Editing an antibody against the biotin-binding subunit of a carboxyl transferase

The target was the biotin-binding subunit of a carboxyl transferase from Fervidicoccus fontis, possibly just one domain of it: MVVVTSKVPGKIVDILVKDGDEVKKNQVLLKIESMKMIIETRSPKDGKVEKIFVSKGDFVQKDKPLLEIS

The starting design was an antibody Fv, numbered sequentially along each chain: VH: EVQLVESGGGLVQPGGSLRLSCAASGFTEISPYYHWVRQAPGKGLEWVAGIRTDNGNTYYADSVKGRFTISADTSKNTAYLQMNSLRAEDTAVYYCARTELGNILYFAYWGQGTLVTVSS VL: DIQMTQSPSSLSASVGDRVTITCRASQFIYAFTLAWYQQKPGKAPKLLIYGASNLQSGVPSRFSGSGSGTDFTLTISSLQPEDFATYYCQQSRSNPYTFGQGTKVEIK

Computed backbone of the complex, before any changes:
Amino acid sequence: MVVVTSKVPGKIVDILVKDGDEVKKNQVLLKIESMKMIIETRSPKDGKVEKIFVSKGDFVQKDKPLLEIS
Amino acid sequence: EVQLVESGGGLVQPGGSLRLSCAASGFTEISPYYHWVRQAPGKGLEWVAGIRTDNGNTYYADSVKGRFTISADTSKNTAYLQMNSLRAEDTAVYYCARTELGNILYFAYWGQGTLVTVSS
Amino acid sequence: DIQMTQSPSSLSASVGDRVTITCRASQFIYAFTLAWYQQKPGKAPKLLIYGASNLQSGVPSRFSGSGSGTDFTLTISSLQPEDFATYYCQQSRSNPYTFGQGTKVEIK
Repeated sequence: MVVVTSKVPGKIVDILVKDGDEVKKNQVLLKIESMKMIIETRSPKDGKVEKIFVSKGDFVQKDKPLLEIS
Repeated sequence: EVQLVESGGGLVQPGGSLRLSCAASGFTEISPYYHWVRQAPGKGLEWVAGIRTDNGNTYYADSVKGRFTISADTSKNTAYLQMNSLRAEDTAVYYCARTELGNILYFAYWGQGTLVTVSS
Repeated sequence: DIQMTQSPSSLSASVGDRVTITCRASQFIYAFTLAWYQQKPGKAPKLLIYGASNLQSGVPSRFSGSGSGTDFTLTISSLQPEDFATYYCQQSRSNPYTFGQGTKVEIK
């Protein structure tokens, strides 16, 4: 199991997965707008989305827990 | 002023059905979650169901799976709990709870509850 | 399912006492998935502590939370008359969300 954290501060503008989805390594999970750029957060491994800890519209700081991949 | 108001509780016989409503008002920015949490008389809190309204995902405790259905009508700012095949152990006060945007893991908002009594 | 076990189930204390309530999870949980609630008779629960140690807005500083992994603690440093209530821990690490069985704090 791994907790995916934000690498940048910003606003969650899109979440592309839901609880229970199967994901592949490098699959885009969600997008963060940071300094007017869209930064993609990608899965670090193949696995299953166990739980998403954030929602669209949230402002997150660096290292905020975003979701868990098992 | 943030407010959650539950309604629809009452007395019902075992095997019967009830539909609870949770009307939300006064939110300027909110998370997409509604939750139902129940409390049997003299007992602790039990999470029952949740819905994430932006994608329609629903979640249930094992004790209610197959009997209860959570839903929402976002145009009315209202969530519902359809309770079928009711049993005596479903007797409880049912609370509607919501989370804050940015803090979706914690129940920051609660209604005052509606009582459901399941008795012969 | 993750079971949450509180200790003690009830306690009697006097105004001014230091009160400690513990909560144990049946398996590891992230501290950011642990919350504490206060409930007075006839009222809905009220969020006190989120993420194991963060005070919710409007909660007096005499309340504090700590812990990680499986062991968590709620502390009231100097009990006040309005603090006599039942306290619940809750995990949101995984569905189903689960609460501890509650700790009733009564006036001695």

All the structures and binding outcomes here were computed, and none was measured in an assay.

The first candidate changed heavy-chain arginine 52 to tryptophan, and predicted affinity came back essentially flat. In CDR-H2, the arginine had only brushed the target's Ile15, Ile52, Val54, Ser55 and Lys56. Tryptophan rested against Ser55, a small side chain that probably offered the ring little to bury. The starting sequence remained the working design.

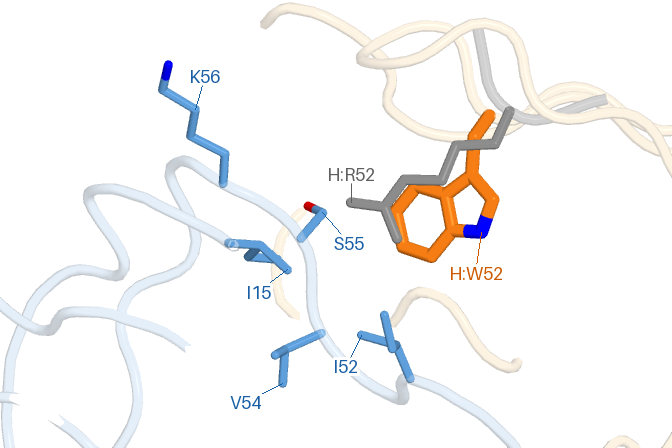
Heavy-chain arginine 52 to tryptophan, with the old side chain gray, the new one orange, and target Ile15, Ile52, Val54, Ser55 and Lys56 blue. The close-ups each come from a single predicted structure, whose polar contacts are dashed; the text follows the consensus of the predictions, so the two can differ.

Next came heavy-chain asparagine 103 to tryptophan, which one would expect to bind more weakly than the working design. This CDR-H3 asparagine had grazed the target's Lys64. With tryptophan, the complex could not be placed reliably, so crowding of the loop was only a guess at the cause.

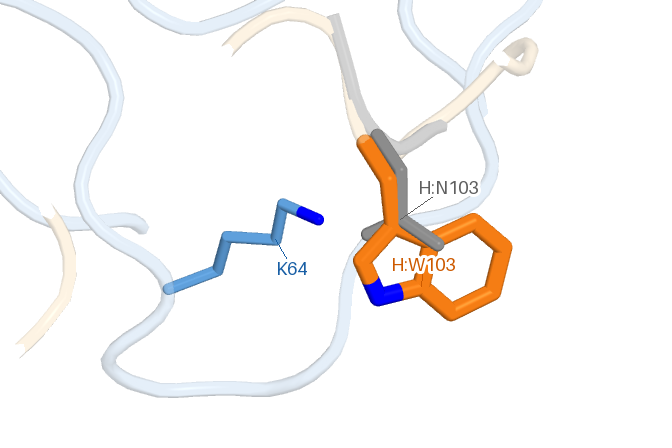
Heavy-chain asparagine 103 to tryptophan, with target Lys64.

For light-chain phenylalanine 32 to tyrosine, the predicted outcome was a large loss. The phenylalanine, in CDR-L1, had lain against the target's Phe53 and Pro65, and the tyrosine version gave no dependable binding arrangement. Tyrosine adds just a hydroxyl, but that group needs room and a hydrogen-bonding partner, which this nonpolar patch may have lacked.

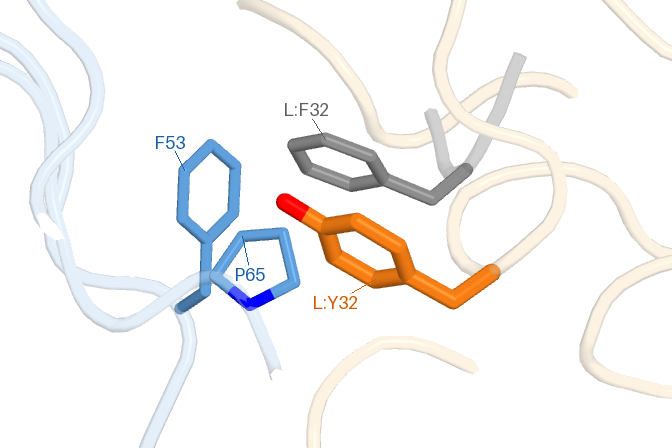
Light-chain phenylalanine 32 to tyrosine, with target Phe53 and Pro65.

A candidate carrying light-chain asparagine 95 to aspartate roughly matched the working design in modelled binding. The asparagine, in CDR-L3, had made only glancing contact with the target's Lys51. Aspartate put a negative charge near the target's Asp19, and that repulsion may have offset any attraction to the lysine. The edit was not kept.

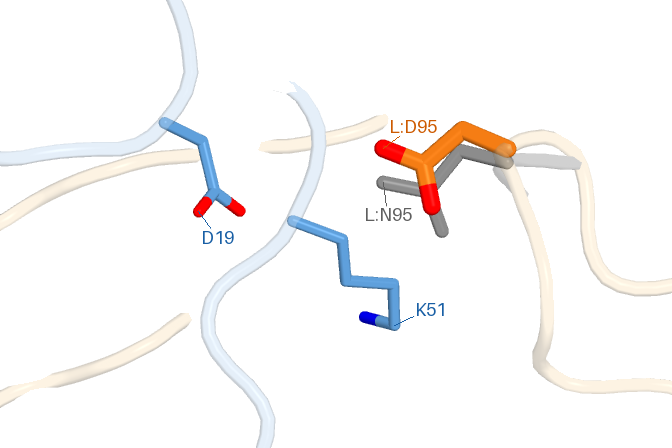
Light-chain asparagine 95 to aspartate, with target Asp19 and Lys51.

With light-chain tyrosine 97 to aspartate, predicted affinity went sharply up. The tyrosine had leaned on the target's Lys51 and hydrogen-bonded to it, whereas aspartate formed a salt bridge. Other parts of CDR-L3 engaged as well. The backbone of light-chain Ser92 hydrogen-bonded to Lys51, while light-chain Asn95 settled against that lysine and hydrogen-bonded to the target's Asp19. A short, acidic side chain seemed both to complement the charge and to let the loop close in. This candidate became the working design.

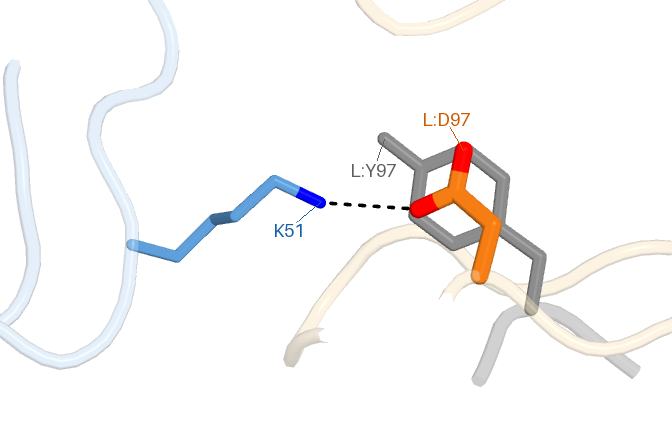
Light-chain tyrosine 97 to aspartate, with target Lys51.

On that new background, light-chain asparagine 95 to glycine would be expected to bind far more weakly. Glycine gave up the hydrogen bond to the target's Asp19, kept only faint contact with Lys51, and may have loosened the loop. The earlier aspartate had been tolerated before these contacts formed, so Asn95 plausibly mattered more once light-chain Asp97 was present.

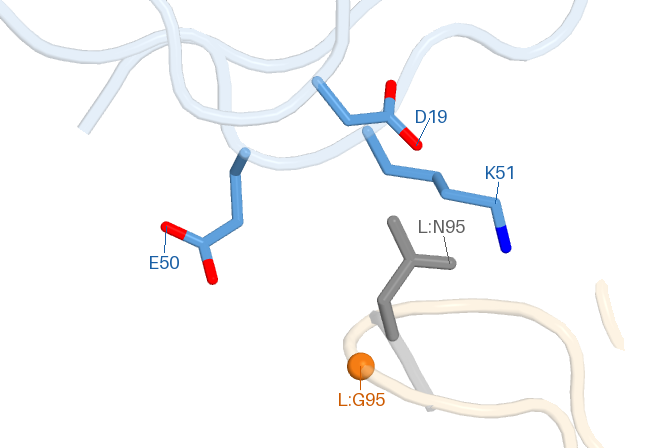
Light-chain asparagine 95 to glycine, with target Asp19, Glu50 and Lys51.

The computed outcome for heavy-chain leucine 101 to proline was a loss. From CDR-H3, leucine had covered the target's Gly57, while proline merely skimmed Asp58. Glycine leaves backbone exposed for a longer side chain to lie on, and proline probably lacked the reach. It may also have constrained the loop.

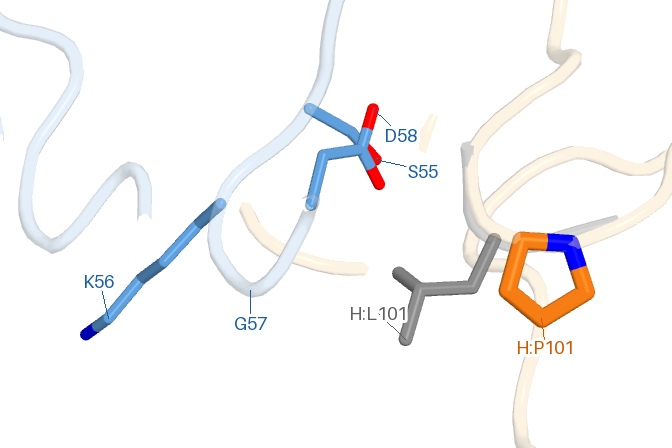
Heavy-chain leucine 101 to proline, with target Ser55, Lys56, Gly57 and Asp58.

In the same loop, heavy-chain leucine 105 to serine underperformed the working design in predicted binding. Leucine had pressed against the target's Phe53, which the small, polar serine hardly reached. Light-chain Thr33 picked up contact with that ring, but apparently could not replace the leucine's hydrophobic surface.

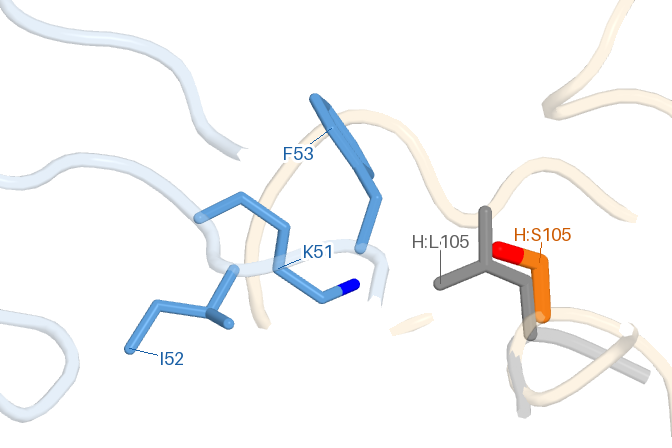
Heavy-chain leucine 105 to serine, with target Lys51, Ile52 and Phe53.

Heavy-chain proline 32 to isoleucine left modelled affinity about level. Both residues sat against the target's Ser55, suggesting that either nonpolar shape could serve at this CDR-H1 position. Heavy-chain Arg52 gained a hydrogen bond to the backbone of the target's Val54, without evident benefit, and the proline stayed.

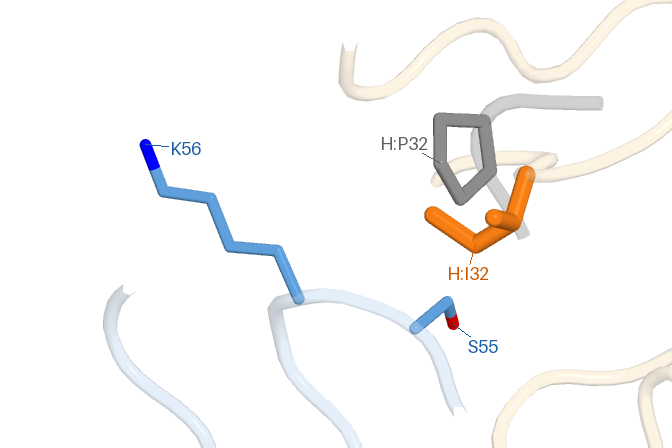
Heavy-chain proline 32 to isoleucine, with target Ser55 and Lys56.

Then came light-chain serine 92 to glutamate, which one would expect to bind much less tightly than the working design. Yet glutamate kept the backbone hydrogen bond to the target's Lys51 and added a salt bridge to it. Light-chain Asn95 also hydrogen-bonded to that lysine, and heavy-chain Asn55 met the target's Lys18. These contacts did not explain the loss. Perhaps another acid near light-chain Asp97 cost more in repulsion and lost hydration than it repaid.

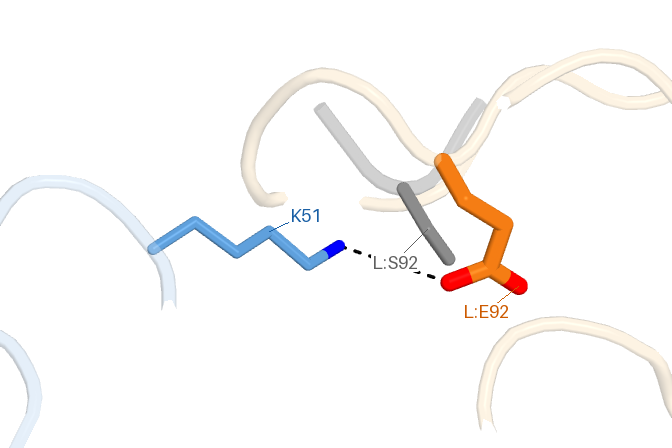
Light-chain serine 92 to glutamate, with target Lys51.

For light-chain threonine 33 to isoleucine, the prediction was a heavy loss. Neither residue did more than brush the target's Phe53, so the added hydrophobicity bought no real packing. Meanwhile, light-chain Tyr30 lost its packing and hydrogen bond with the target's Glu68, and light-chain Asn95 lost its bond to Asp19. The larger side chain may have shifted the surrounding loops.

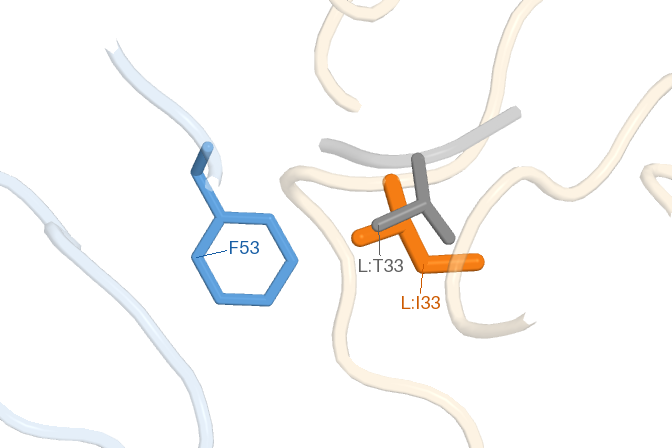
Light-chain threonine 33 to isoleucine, with target Phe53.

The candidate with light-chain tyrosine 30 to glycine fell far short of the working design in computed binding. This CDR-L1 tyrosine had lain across the target's Val3 and Glu68 and hydrogen-bonded to the glutamate. Glycine could supply neither ring nor hydroxyl, a likely reason for the loss, although no trustworthy structure of the complex emerged.

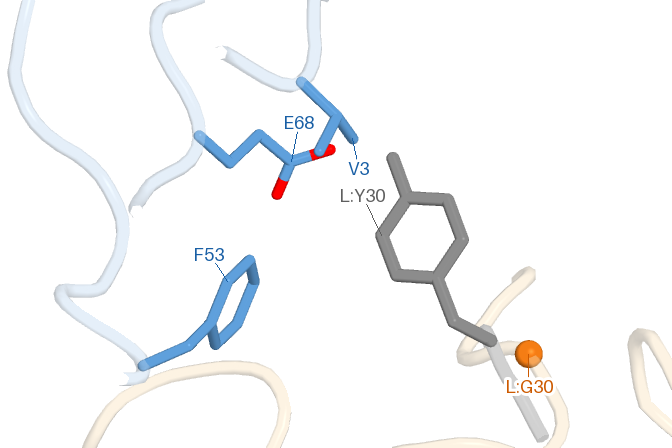
Light-chain tyrosine 30 to glycine, laid onto the earlier design's pose, with target Val3, Phe53 and Glu68.

With heavy-chain asparagine 55 to aspartate, predicted affinity rose. Neither side chain made lasting contact with the target, but nearby in CDR-H2, heavy-chain Arg52 gained a hydrogen bond to the backbone of the target's Val17. The effect looked indirect: the aspartate may have oriented the arginine, or been attracted at a distance by the target's Lys18. This became the working design, now carrying both heavy-chain Asp55 and light-chain Asp97.

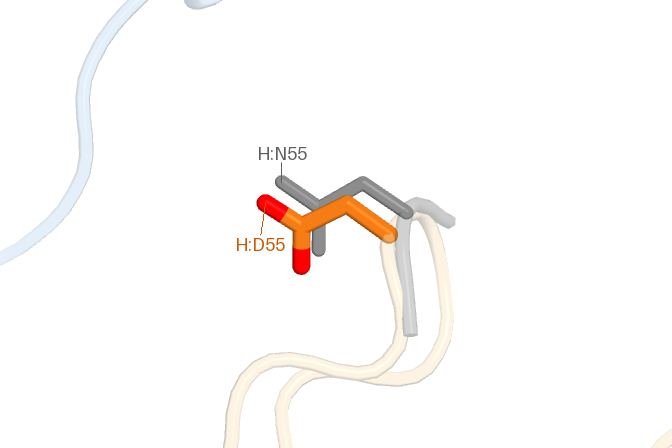
Heavy-chain asparagine 55 to aspartate, with no target residue close enough to be drawn.

Compared with that design, light-chain aspartate 97 to glutamate would be expected to bind more weakly. Both acids formed a salt bridge with the target's Lys51, so charge alone did not account for the difference. Since the bulkier tyrosine had also fared worse than aspartate, the likeliest reading was that a short acid fitted the space best.

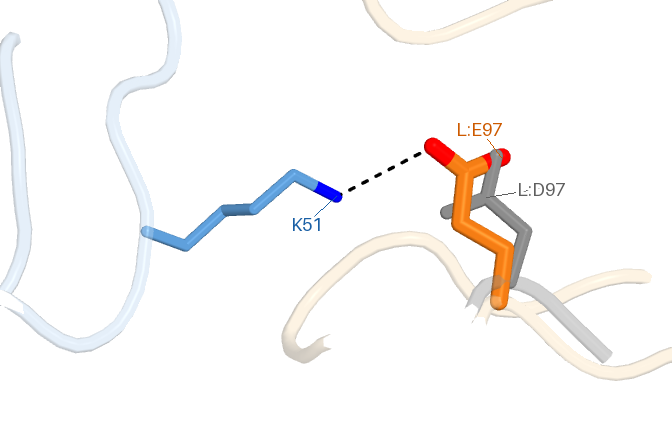
Light-chain aspartate 97 to glutamate, with target Lys51.

The modelled result for heavy-chain isoleucine 104 to phenylalanine was a large loss. In CDR-H3, isoleucine had nestled against the target's Phe53, Val54 and Ser55. Phenylalanine kept Phe53 and Val54 but exchanged Ser55 for Ile52. That shift alone hardly explained so large a drop, though a broad, flat ring may have fitted poorly where a branched side chain had sat.

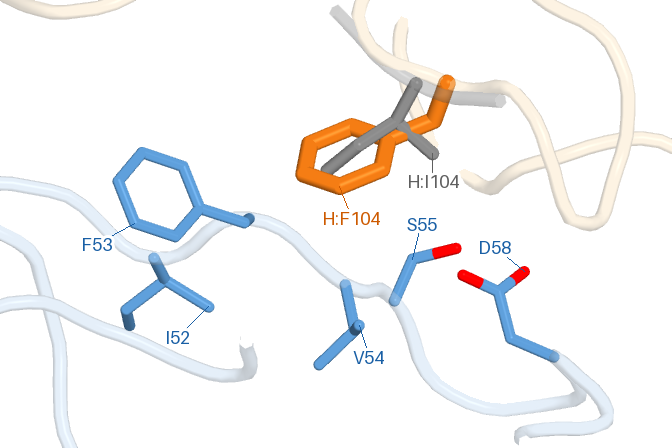
Heavy-chain isoleucine 104 to phenylalanine, with target Ile52, Phe53, Val54, Ser55 and Asp58.

A candidate with heavy-chain tyrosine 106 to phenylalanine was roughly on a par with the working design in predicted binding. Neither ring consistently touched the target, so the hydroxyl seemed dispensable at this CDR-H3 position. Light-chain Ser92 gained a hydrogen bond to the target's Lys51 with no clear advantage, and the edit was left out.

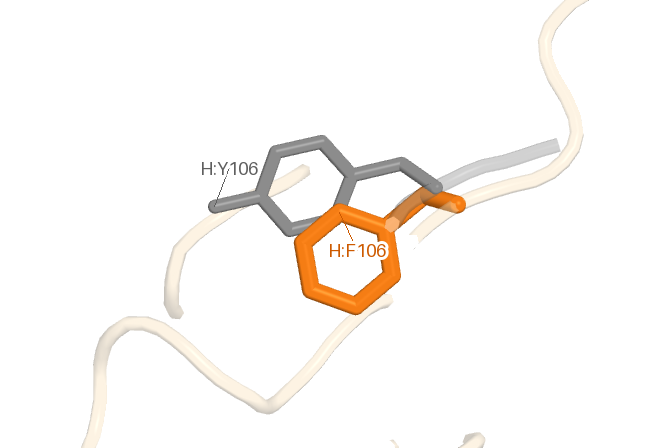
Heavy-chain tyrosine 106 to phenylalanine, with no target residue close enough to be drawn.

The best design overall therefore carried two edits, light-chain tyrosine 97 to aspartate and heavy-chain asparagine 55 to aspartate. It had a confidently modelled interface and was predicted to bind far better than the starting design.

Its sequence was: VH: EVQLVESGGGLVQPGGSLRLSCAASGFTEISPYYHWVRQAPGKGLEWVAGIRTDDGNTYYADSVKGRFTISADTSKNTAYLQMNSLRAEDTAVYYCARTELGNILYFAYWGQGTLVTVSS VL: DIQMTQSPSSLSASVGDRVTITCRASQFIYAFTLAWYQQKPGKAPKLLIYGASNLQSGVPSRFSGSGSGTDFTLTISSLQPEDFATYYCQQSRSNPDTFGQGTKVEIK

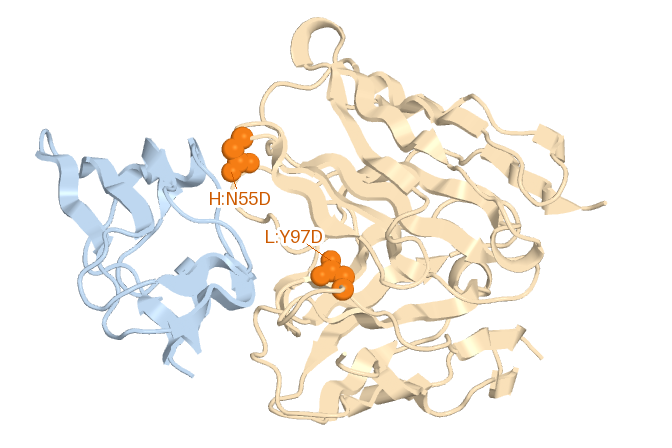
The whole final complex, with the target pale blue, the binder pale orange, and the side chains that differ from the start as orange spheres.

So what did this target want? At its Lys51, the predictions favored a short acid at light-chain 97, supported by a small serine at 92 and an asparagine at 95 that also reached the target's Asp19. Around its Phe53, they favored closely fitted nonpolar side chains: light-chain Phe32 and heavy-chain Ile104 and Leu105, with heavy-chain Leu101 covering the target's Gly57. At its Val3 and Glu68, they favored keeping the ring and hydroxyl of light-chain Tyr30. Just outside the contact surface, they favored aspartate at heavy-chain 55.

Light-chain Arg93 paired with the target's Glu68, the heavy-chain Gly102 backbone bonded to Asp58 and Lys64, and heavy-chain Asn57 and Tyr59 lay against Lys18 and Asp19, but none of those binder positions was varied. Heavy-chain 32 and 106 tolerated the edits tried, as did heavy-chain 52 in the starting design.

The predictions argued against stripping back the side chains that carried the interface, and against adding bulk at light-chain 32 or 33 or heavy-chain 103 or 104. They also disfavored glutamate at light-chain 92 or 97, even though each formed a salt bridge. Around the target's Lys51, they favored a negative charge of the right length in the right place.